# Designing a nanobody against Ktr system potassium uptake protein A

Our target was Ktr system potassium uptake protein A from Cyanobacteriota.

Target sequence: MESGLLAWPTVYSLGVLAVNLSSLSFFRNLRTSNRQFVVIGLGRFGRAVCITLHGLGYEVLAIDHDERRVTQVLTDRIAAHAIQLDSTQPSALREAGIFDFDTVIVAIGNYVEESVITTLNVKESGVPHVVAKASSEIHGKLLRRVGADHVVFPEHEMGCELARSLTRPGILDRFEIDPDNSIVEVVVPKAFDQKTIVDLDLRNRFGLTVLAVSQDAQREKFEINPSPVTRLKSGGVLVVIGSNKGIDRLPM

Starting nanobody, numbered sequentially along the chain: QVQLQESGGGLVQAGGSLRLSCAASGHSLIGLAIGWFRQAPGKEREFVGAIKWLFGTTSYADSVKDRFTISRDNAKNTVYLEMNNLKPEDTAVYYCAAGRGGRDDLSGPEDYYYWGQGTQVTVSS

Co-folded model of the target and the binder:
Amino acid sequence: MESGLLAWPTVYSLGVLAVNLSSLSFFRNLRTSNRQFVVIGLGRFGRAVCITLHGLGYEVLAIDHDERRVTQVLTDRIAAHAIQLDSTQPSALREAGIFDFDTVIVAIGNYVEESVITTLNVKESGVPHVVAKASSEIHGKLLRRVGADHVVFPEHEMGCELARSLTRPGILDRFEIDPDNSIVEVVVPKAFDQKTIVDLDLRNRFGLTVLAVSQDAQREKFEINPSPVTRLKSGGVLVVIGSNKGIDRLPM
Amino acid sequence: QVQLQESGGGLVQAGGSLRLSCAASGHSLIGLAIGWFRQAPGKEREFVGAIKWLFGTTSYADSVKDRFTISRDNAKNTVYLEMNNLKPEDTAVYYCAAGRGGRDDLSGPEDYYYWGQGTQVTVSS
């Protein structure tokens, strides 16, 4: 059953795009010159990483011990190159030239032992940037101790974001500045309909500063730094900056 | 441990063509770039061009762009440098080298850690 008409007004869930500054610092240090990636583990997360990197024009080598997954990646054209090998064997990785890559993503989720051993093998061989998927907090601790440079928890992160989207449908996008402060794109609530920015007094009442307004439901045009007398329409879009506590007090 | 061997050098008339080969052996080249460098007498080693093994992406020095082409043969573990419209200033010993392929800038010789012995190319007037 498709429920596109029941979908969020002009809103697409972009929960995967929630960014915090500690993660951003790691990725900023990575990206200056790196054009080649290895993805080990071709489950759903690993395939999504491959598809996305390939679509962005990066060079990706896909790896799994399961020959069927390797064949499927090539058949579906998800990566240009894929190799079947057992990543828990350091000699297999070495002979395949995996240690010549700058960045390796260990996307093994269902087998904690395989994940940890693979991460150790890759990091001990001198690969400078190792990103690993963890399925639990304990798994993540193990990965960090064997040398993972960054650990991601995609199921947890997406589950949390989905719950936020379902309970605060008026928040369209969020960018964390620090643990306590964010920039958010929100739907103008009914309580703000036909009122001006100055009437709402968001700065004093919520501690929020309005950065932009769009009256267009499709969000094609924004008025940046809007006049205090700009009138808001319910269903329009506000971009505000301030504390998370202030954002959470908005009447949605 | 990758070993590289150049071949195909020789004497050629200006305006002519020559194809160099770089045969590689050892472990897989998949994460590497293979670069061509040249050194004329009394000059520093100069970048000519490179190919990334994984996707076959190439880059070239401005001085040889549109005259030189780099290609690879996966089955033979070999990289080729096709040199066309050769000029006397192309006279040099040509080296192939290998280093990590994930770099944006492939022109720095210090980033290559496997080197061949070189092959002489001489272009006469």

All structures and binding changes here were computed predictions, not measurements.

## 1. Binder positions 31 and 100

We began with Gly31→Thr + Arg100→His, and predicted affinity decreased sharply. In CDR1, Gly31 had lain lightly against the target's Gln36, Gly97, Asp100 and Phe101. In CDR3, Arg100 had packed against target Asp100 and formed a salt bridge with Asp102.

The candidate had no reliable bound pose. Threonine adds bulk and histidine is short and mostly uncharged, so either could have been responsible. The starting design remained our template, the best so far.

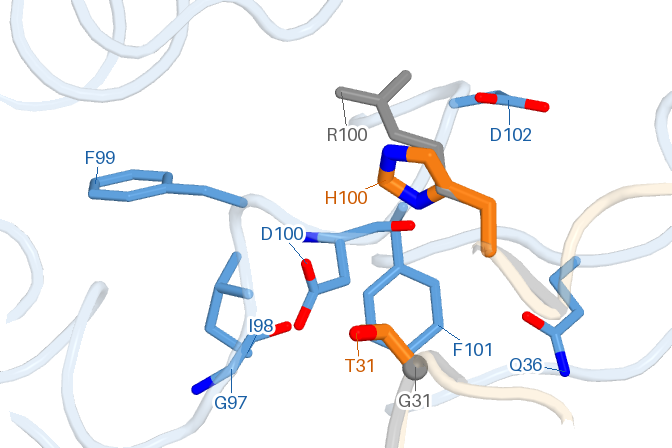
Gly31→Thr + Arg100→His laid onto the earlier pose near target Gln36, Asp100, Phe101 and Asp102, with old side chains gray, new ones orange and target residues blue. These views use one predicted model apiece and draw its polar contacts as dashes; the text goes by what most predictions agree on, which may be fewer bonds.

## 2. Binder position 104

Asp104→Pro, in CDR3, left predicted affinity essentially unchanged. The aspartate had formed a salt bridge with Arg35 in a target loop, whereas proline rested against nearby Ser33. That charge pair was apparently dispensable, or the new packing made up for it. We kept the template.

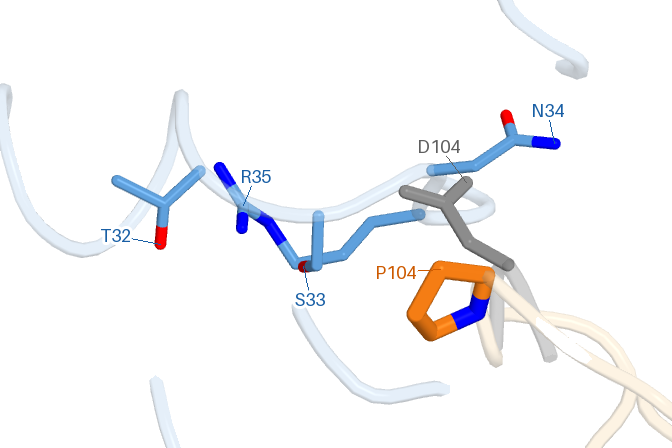
Asp104→Pro beside target Ser33 and Arg35.

## 3. Binder position 102

With Gly102→Asp, predicted affinity fell steeply, and the mutation was dropped. This CDR3 glycine had used its backbone to hydrogen-bond with the target's Arg35 backbone and with Gln36. No dependable pose emerged for the aspartate. Such a close backbone approach probably left little room for a side chain, and the target's nearby acids may have repelled the new charge.

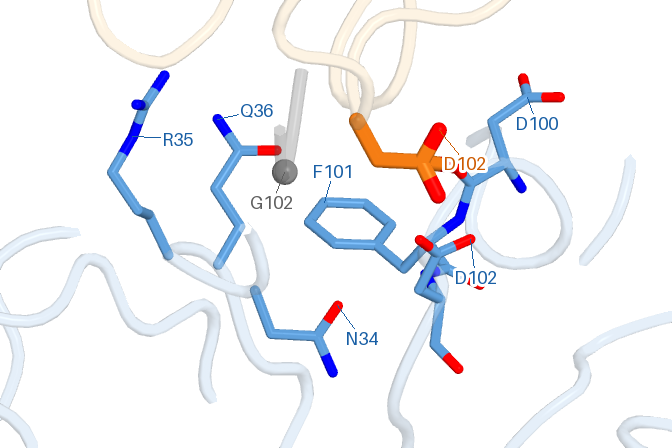
Gly102→Asp near target Arg35, Gln36, Asp100 and Asp102.

## 4. Binder positions 31 and 103

Gly31→Asn + Arg103→Met also brought a large decrease in predicted affinity. Gly31 had only brushed the target, as had CDR3's Arg103, near target Ser33 and Arg35. With no trustworthy pose, we could not separate the added bulk at 31 from the lost charge at 103. Still, a second candidate with a side chain at 31 had fared badly, and the template stayed.

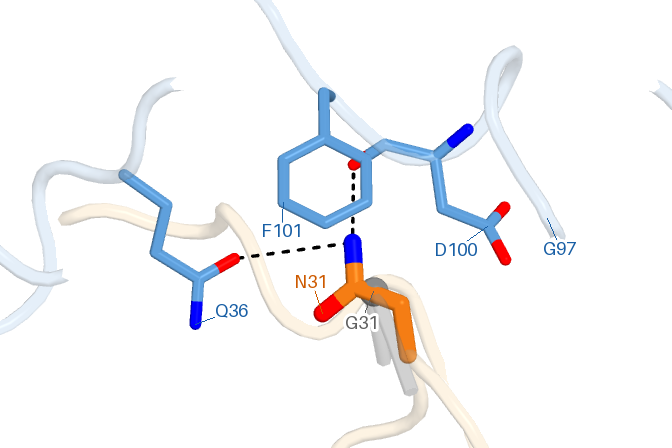
Gly31→Asn among target Gln36, Gly97, Asp100 and Phe101.

## 5. Binder positions 28 and 113

Next came Ser28→Phe + Tyr113→Met, for which predicted affinity decreased greatly. Ser28 had held CDR1 against a target helix, bonding backbone to backbone with Glu95 and packing against Ala96. Tyr113, in CDR3, had hydrogen-bonded to target Asp100.

Phenylalanine may have crowded the helix, and methionine lacks tyrosine's hydroxyl, but the pose was too uncertain to tell us which mattered. Neither mutation was kept.

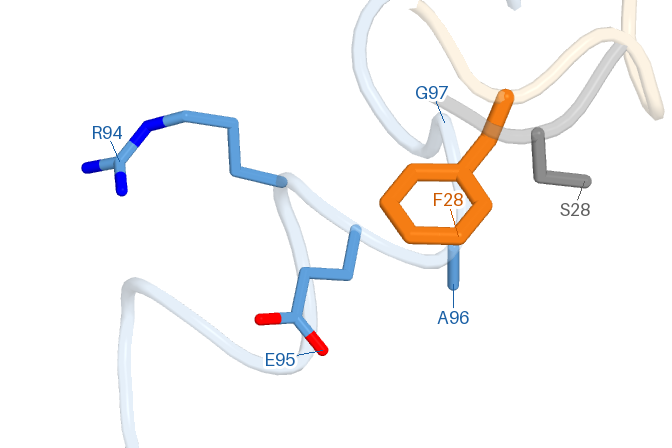
Ser28→Phe beside target Glu95 and Ala96.

## 6. Binder position 100

Arg100→Tyr decreased predicted affinity, clearly though less drastically, and was set aside. Again there was no convincing pose. Tyrosine cannot replace arginine's salt bridge to target Asp102, so this single mutation suggested that the acidic patch formed by Asp100 and Asp102 favored a positive partner.

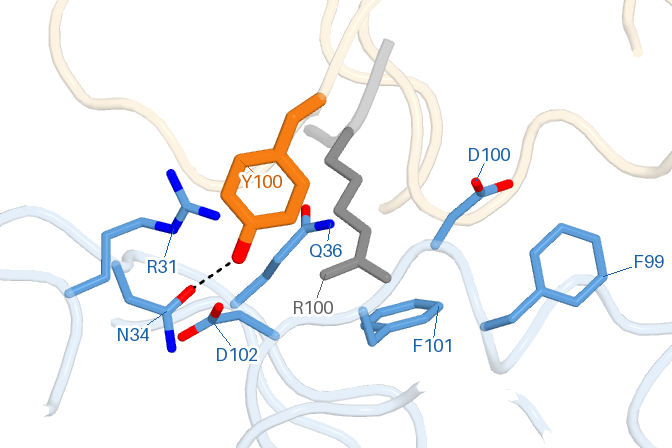
Arg100→Tyr near target Asp100 and Asp102.

## 7. Binder positions 100 and 104

For Arg100→Lys + Asp104→Pro, predicted affinity increased, giving us a new template. Lysine preserved both the packing against target Asp100 and the salt bridge to Asp102, while proline again traded target Arg35 for Ser33.

Other contacts shifted too. In CDR2, Lys52 gained packing with target Glu59, Leu54 moved from Glu59 to Leu61, and Phe55 reached Gln36. In CDR1, Ser28 lost its backbone bond to target Glu95, and Ile30 left Leu61.

Proline alone had been neutral, so the gain pointed to lysine or to the pairing. Perhaps the slimmer side chain delivered the same charge with an easier fit.

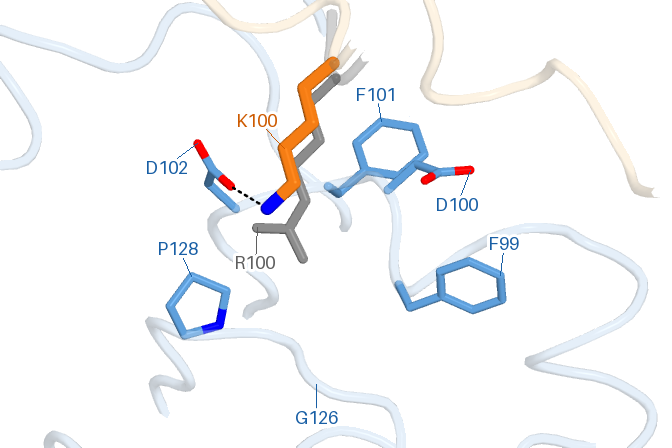
Arg100→Lys near target Asp100 and Asp102.

## 8. Binder positions 30 and 113

Ile30→Tyr + Tyr113→Pro increased predicted affinity again, and both were carried forward. In the template, CDR1's Ile30 had touched target Ala96 and Phe101. Tyrosine kept Phe101 and spread across Leu61, His81 and Ile83, a largely hydrophobic strand surface that plausibly suited a broad ring. Pro113 gave up the hydrogen bond to target Asp100 and made no lasting contact.

Meanwhile, the binder's Ser28 regained its hydrogen bonding to target Glu95 and His27 packed against Gly97, although CDR2 lost some packing. Tyr30 offered the more visible explanation, but neither mutation was tested alone.

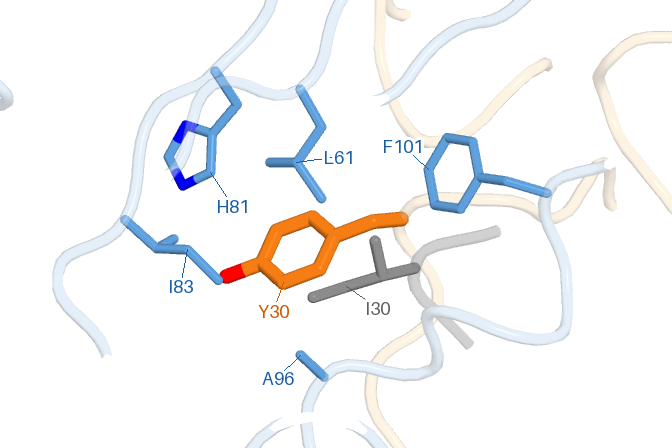
Ile30→Tyr with target Leu61, His81, Ile83 and Phe101.

## 9. Binder positions 30 and 104

Predicted affinity dropped heavily with Tyr30→Arg + Pro104→Lys, so the template stood. Tyr30 had covered the hydrophobic patch, and Pro104 had by then settled against target Thr32. The candidate could not be placed with confidence. Arginine would bring a charge onto nonpolar residues, and lysine might be repelled by target Arg35; either could have contributed.

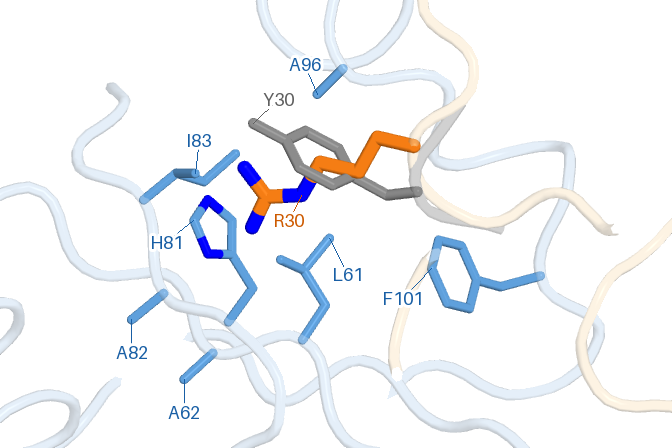
Tyr30→Arg laid onto the earlier pose near target Leu61, His81, Ile83 and Phe101.

## 10. Binder positions 54 and 101

Leu54→Met + Gly101→Val produced a large decrease in predicted affinity and went no further. Leu54, in CDR2, had packed against target Glu59, Val60, Leu61, Ala80 and Phe101, while CDR3's Gly101 had just grazed Gln36. No credible pose remained. Flexible methionine may have fitted less snugly, or branched valine may have distorted the loop next to the binder's Gly102.

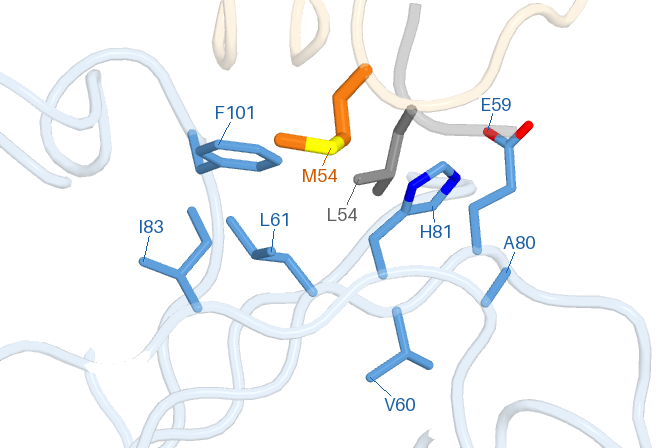
Leu54→Met near target Glu59, Val60, Leu61, Ala80 and Phe101.

## 11. Binder position 55

With Phe55→Val, predicted affinity increased substantially, and this candidate became the template. The CDR2 phenylalanine had packed against target Glu59 and Ala80, while valine touched only Glu59. The binder's Leu54 also lost contact with target Val60 and Phe101, but its Gly101 gained a backbone hydrogen bond to Gln36.

Notice that less packing came with a better prediction. Removing the ring may have let the loops settle more comfortably, though the contacts did not fully explain so large a gain.

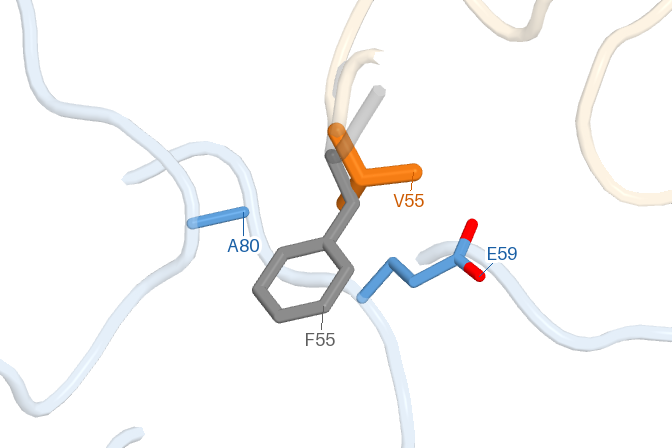
Phe55→Val beside target Glu59 and Ala80.

## 12. Binder positions 30 and 31

Tyr30→Trp + Gly31→Phe decreased predicted affinity severely, and we retained the template. Tyr30 had already spanned the hydrophobic patch, with Gly31 lying close to target Gln36, Asp100 and Phe101. The candidate yielded no reliable pose. The adjacent large rings probably overfilled the site, although this could not tell us how tryptophan alone would fare.

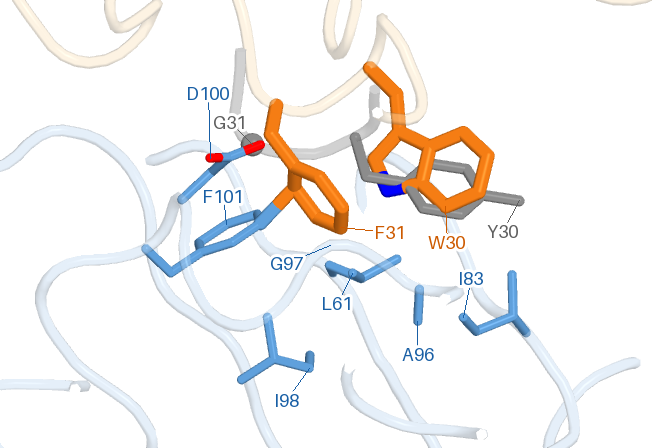
Tyr30→Trp + Gly31→Phe near target Leu61, Ile83, Asp100 and Phe101.

## 13. Binder position 31

Gly31→Trp on its own caused a large decrease in predicted affinity and was not kept. Here we had a pose to examine. Where glycine had made only glancing contact, tryptophan packed against target Gly97, Asp100 and Phe101 and hydrogen-bonded to Asp100. The binder's Ser28 and Tyr30 even gained hydrogen bonds, to target Ala96 and His81 respectively.

But the binder's His27 lost its packing against target Gly97 and Phe99 and its bond to Asp100. The new ring seemed to have made its contacts by displacing a valuable neighbor.

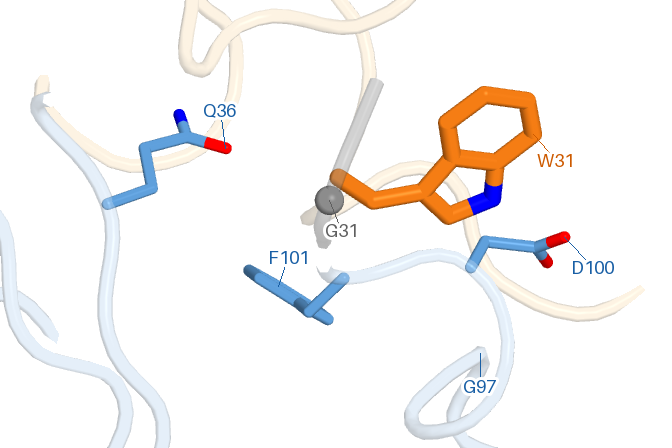
Gly31→Trp among target Gln36, Gly97, Asp100 and Phe101.

## 14. Binder position 30

Predicted affinity decreased strongly with Tyr30→Pro, leaving the template in place. Tyrosine's broad packing gave way to faint contact with target Gln36, Ala96 and Phe101. The binder's His27 also lost its packing against target Glu95, and Leu54 came off Leu61. Proline was probably too short to cover the hydrophobic patch, and its rigid backbone may have reshaped CDR1.

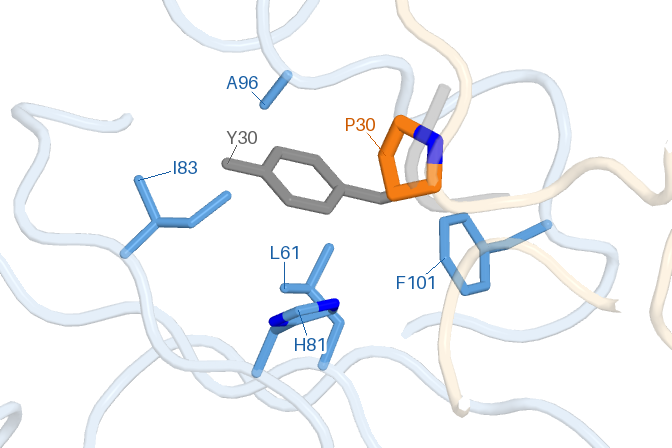
Tyr30→Pro near target Leu61, His81, Ile83, Ala96 and Phe101.

## 15. Binder positions 100 and 101

Lys100→Arg + Gly101→Ser gave a steep decrease in predicted affinity, and both were discarded. Arginine kept lysine's contacts with target Asp100 and Asp102 and added a hydrogen bond to the Phe99 backbone. Serine still bonded to target Gln36, as the glycine backbone had, but the binder's Gly102 lost its own bond to that residue.

Serine may have disturbed the glycine pair. However, returning to arginine also undid part of candidate 7, so the blame could not be assigned.

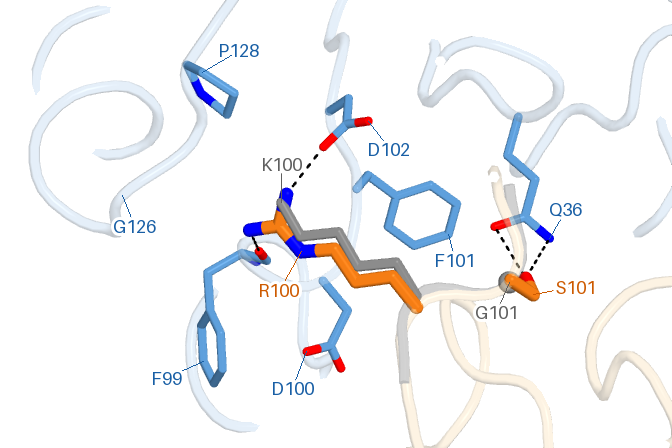
Lys100→Arg + Gly101→Ser near target Gln36, Phe99, Asp100 and Asp102.

## 16. Binder positions 30 and 55

For Tyr30→Met + Val55→Arg, predicted affinity was greatly decreased, so the template held. Methionine kept target Leu61, His81 and Phe101 but missed Ile83. Arginine, like valine, packed against target Glu59, forming no salt bridge despite the opposite charges.

The binder's His27 lost packing with target Glu95 and Gly97, and Ser28 exchanged its backbone bond with Glu95 for a bond to Ala96. Leu54 regained target Phe101. Thinner coverage at 30 or renewed bulk at 55 could have accounted for the loss.

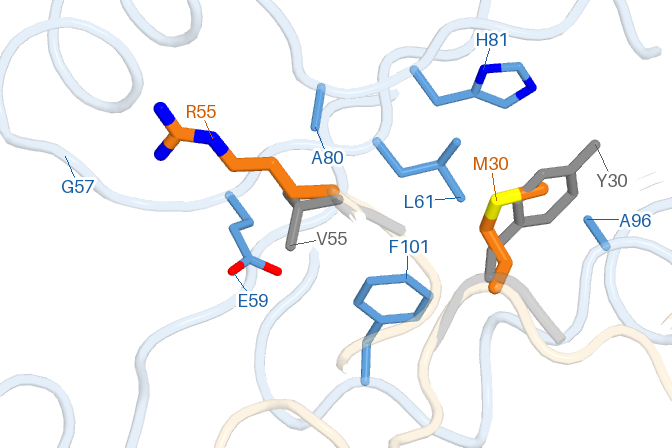
Tyr30→Met + Val55→Arg near target Glu59, Leu61, His81 and Phe101.

## 17. Binder position 31

Gly31→Leu decreased predicted affinity sharply and was not adopted. Glycine had sat lightly beside target Gln36, Asp100 and Phe101, whereas leucine gave no dependable pose. Every replacement here, polar, aliphatic or aromatic, had accompanied a large loss, and tryptophan and leucine had caused one alone. The likeliest reading was that this position needed glycine's small size or backbone freedom.

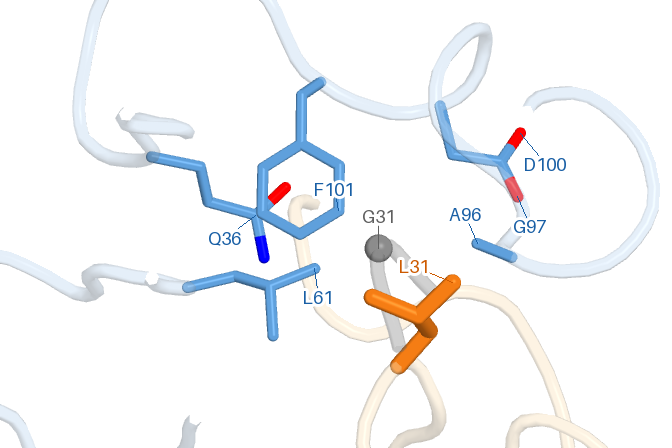
Gly31→Leu among target Gln36, Gly97, Asp100 and Phe101.

## What the predictions favored

The best design was candidate 11, carrying Ile30→Tyr + Phe55→Val + Arg100→Lys + Asp104→Pro + Tyr113→Pro. Its predicted affinity was far higher than the starting design's, and its interface was modelled with confidence.

Final nanobody: QVQLQESGGGLVQAGGSLRLSCAASGHSLYGLAIGWFRQAPGKEREFVGAIKWLVGTTSYADSVKDRFTISRDNAKNTVYLEMNNLKPEDTAVYYCAAGKGGRPDLSGPEDYPYWGQGTQVTVSS

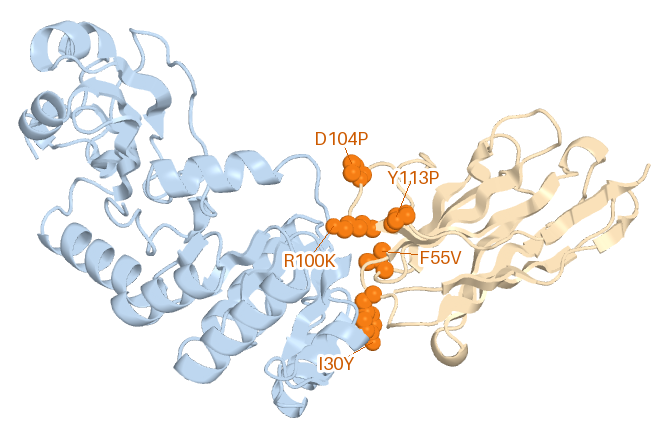
The final complex, with the target pale blue, the binder pale orange and side chains that differ from the start as orange spheres.

So what did this target want? In CDR1, the predictions favored a broad aromatic side chain, Tyr30, over target Leu61, His81, Ile83 and Phe101, with glycine beside it at 31. The binder's His27, Ser28 and Leu32 held the target's helical stretch from Glu95 to Asp100.

In CDR2, Lys52 paired with target Glu59 and Leu54 supplied hydrophobic packing, while compact valine was preferred to phenylalanine at 55.

In CDR3, the predictions favored a positive charge at 100, with lysine in the best design, facing target Asp100 and Asp102. Glycines at binder positions 101 and 102 let the backbone bond to target Arg35 and Gln36. The original salt bridge from 104 and hydrogen bond from 113 appeared dispensable.

The predictions argued against adding side chains at binder glycines 31 and 102, and more tentatively 101, against removing the charge at 100, and against giving up the ring at 30. Above all, they discouraged bulk that gained contacts of its own at the expense of its neighbors.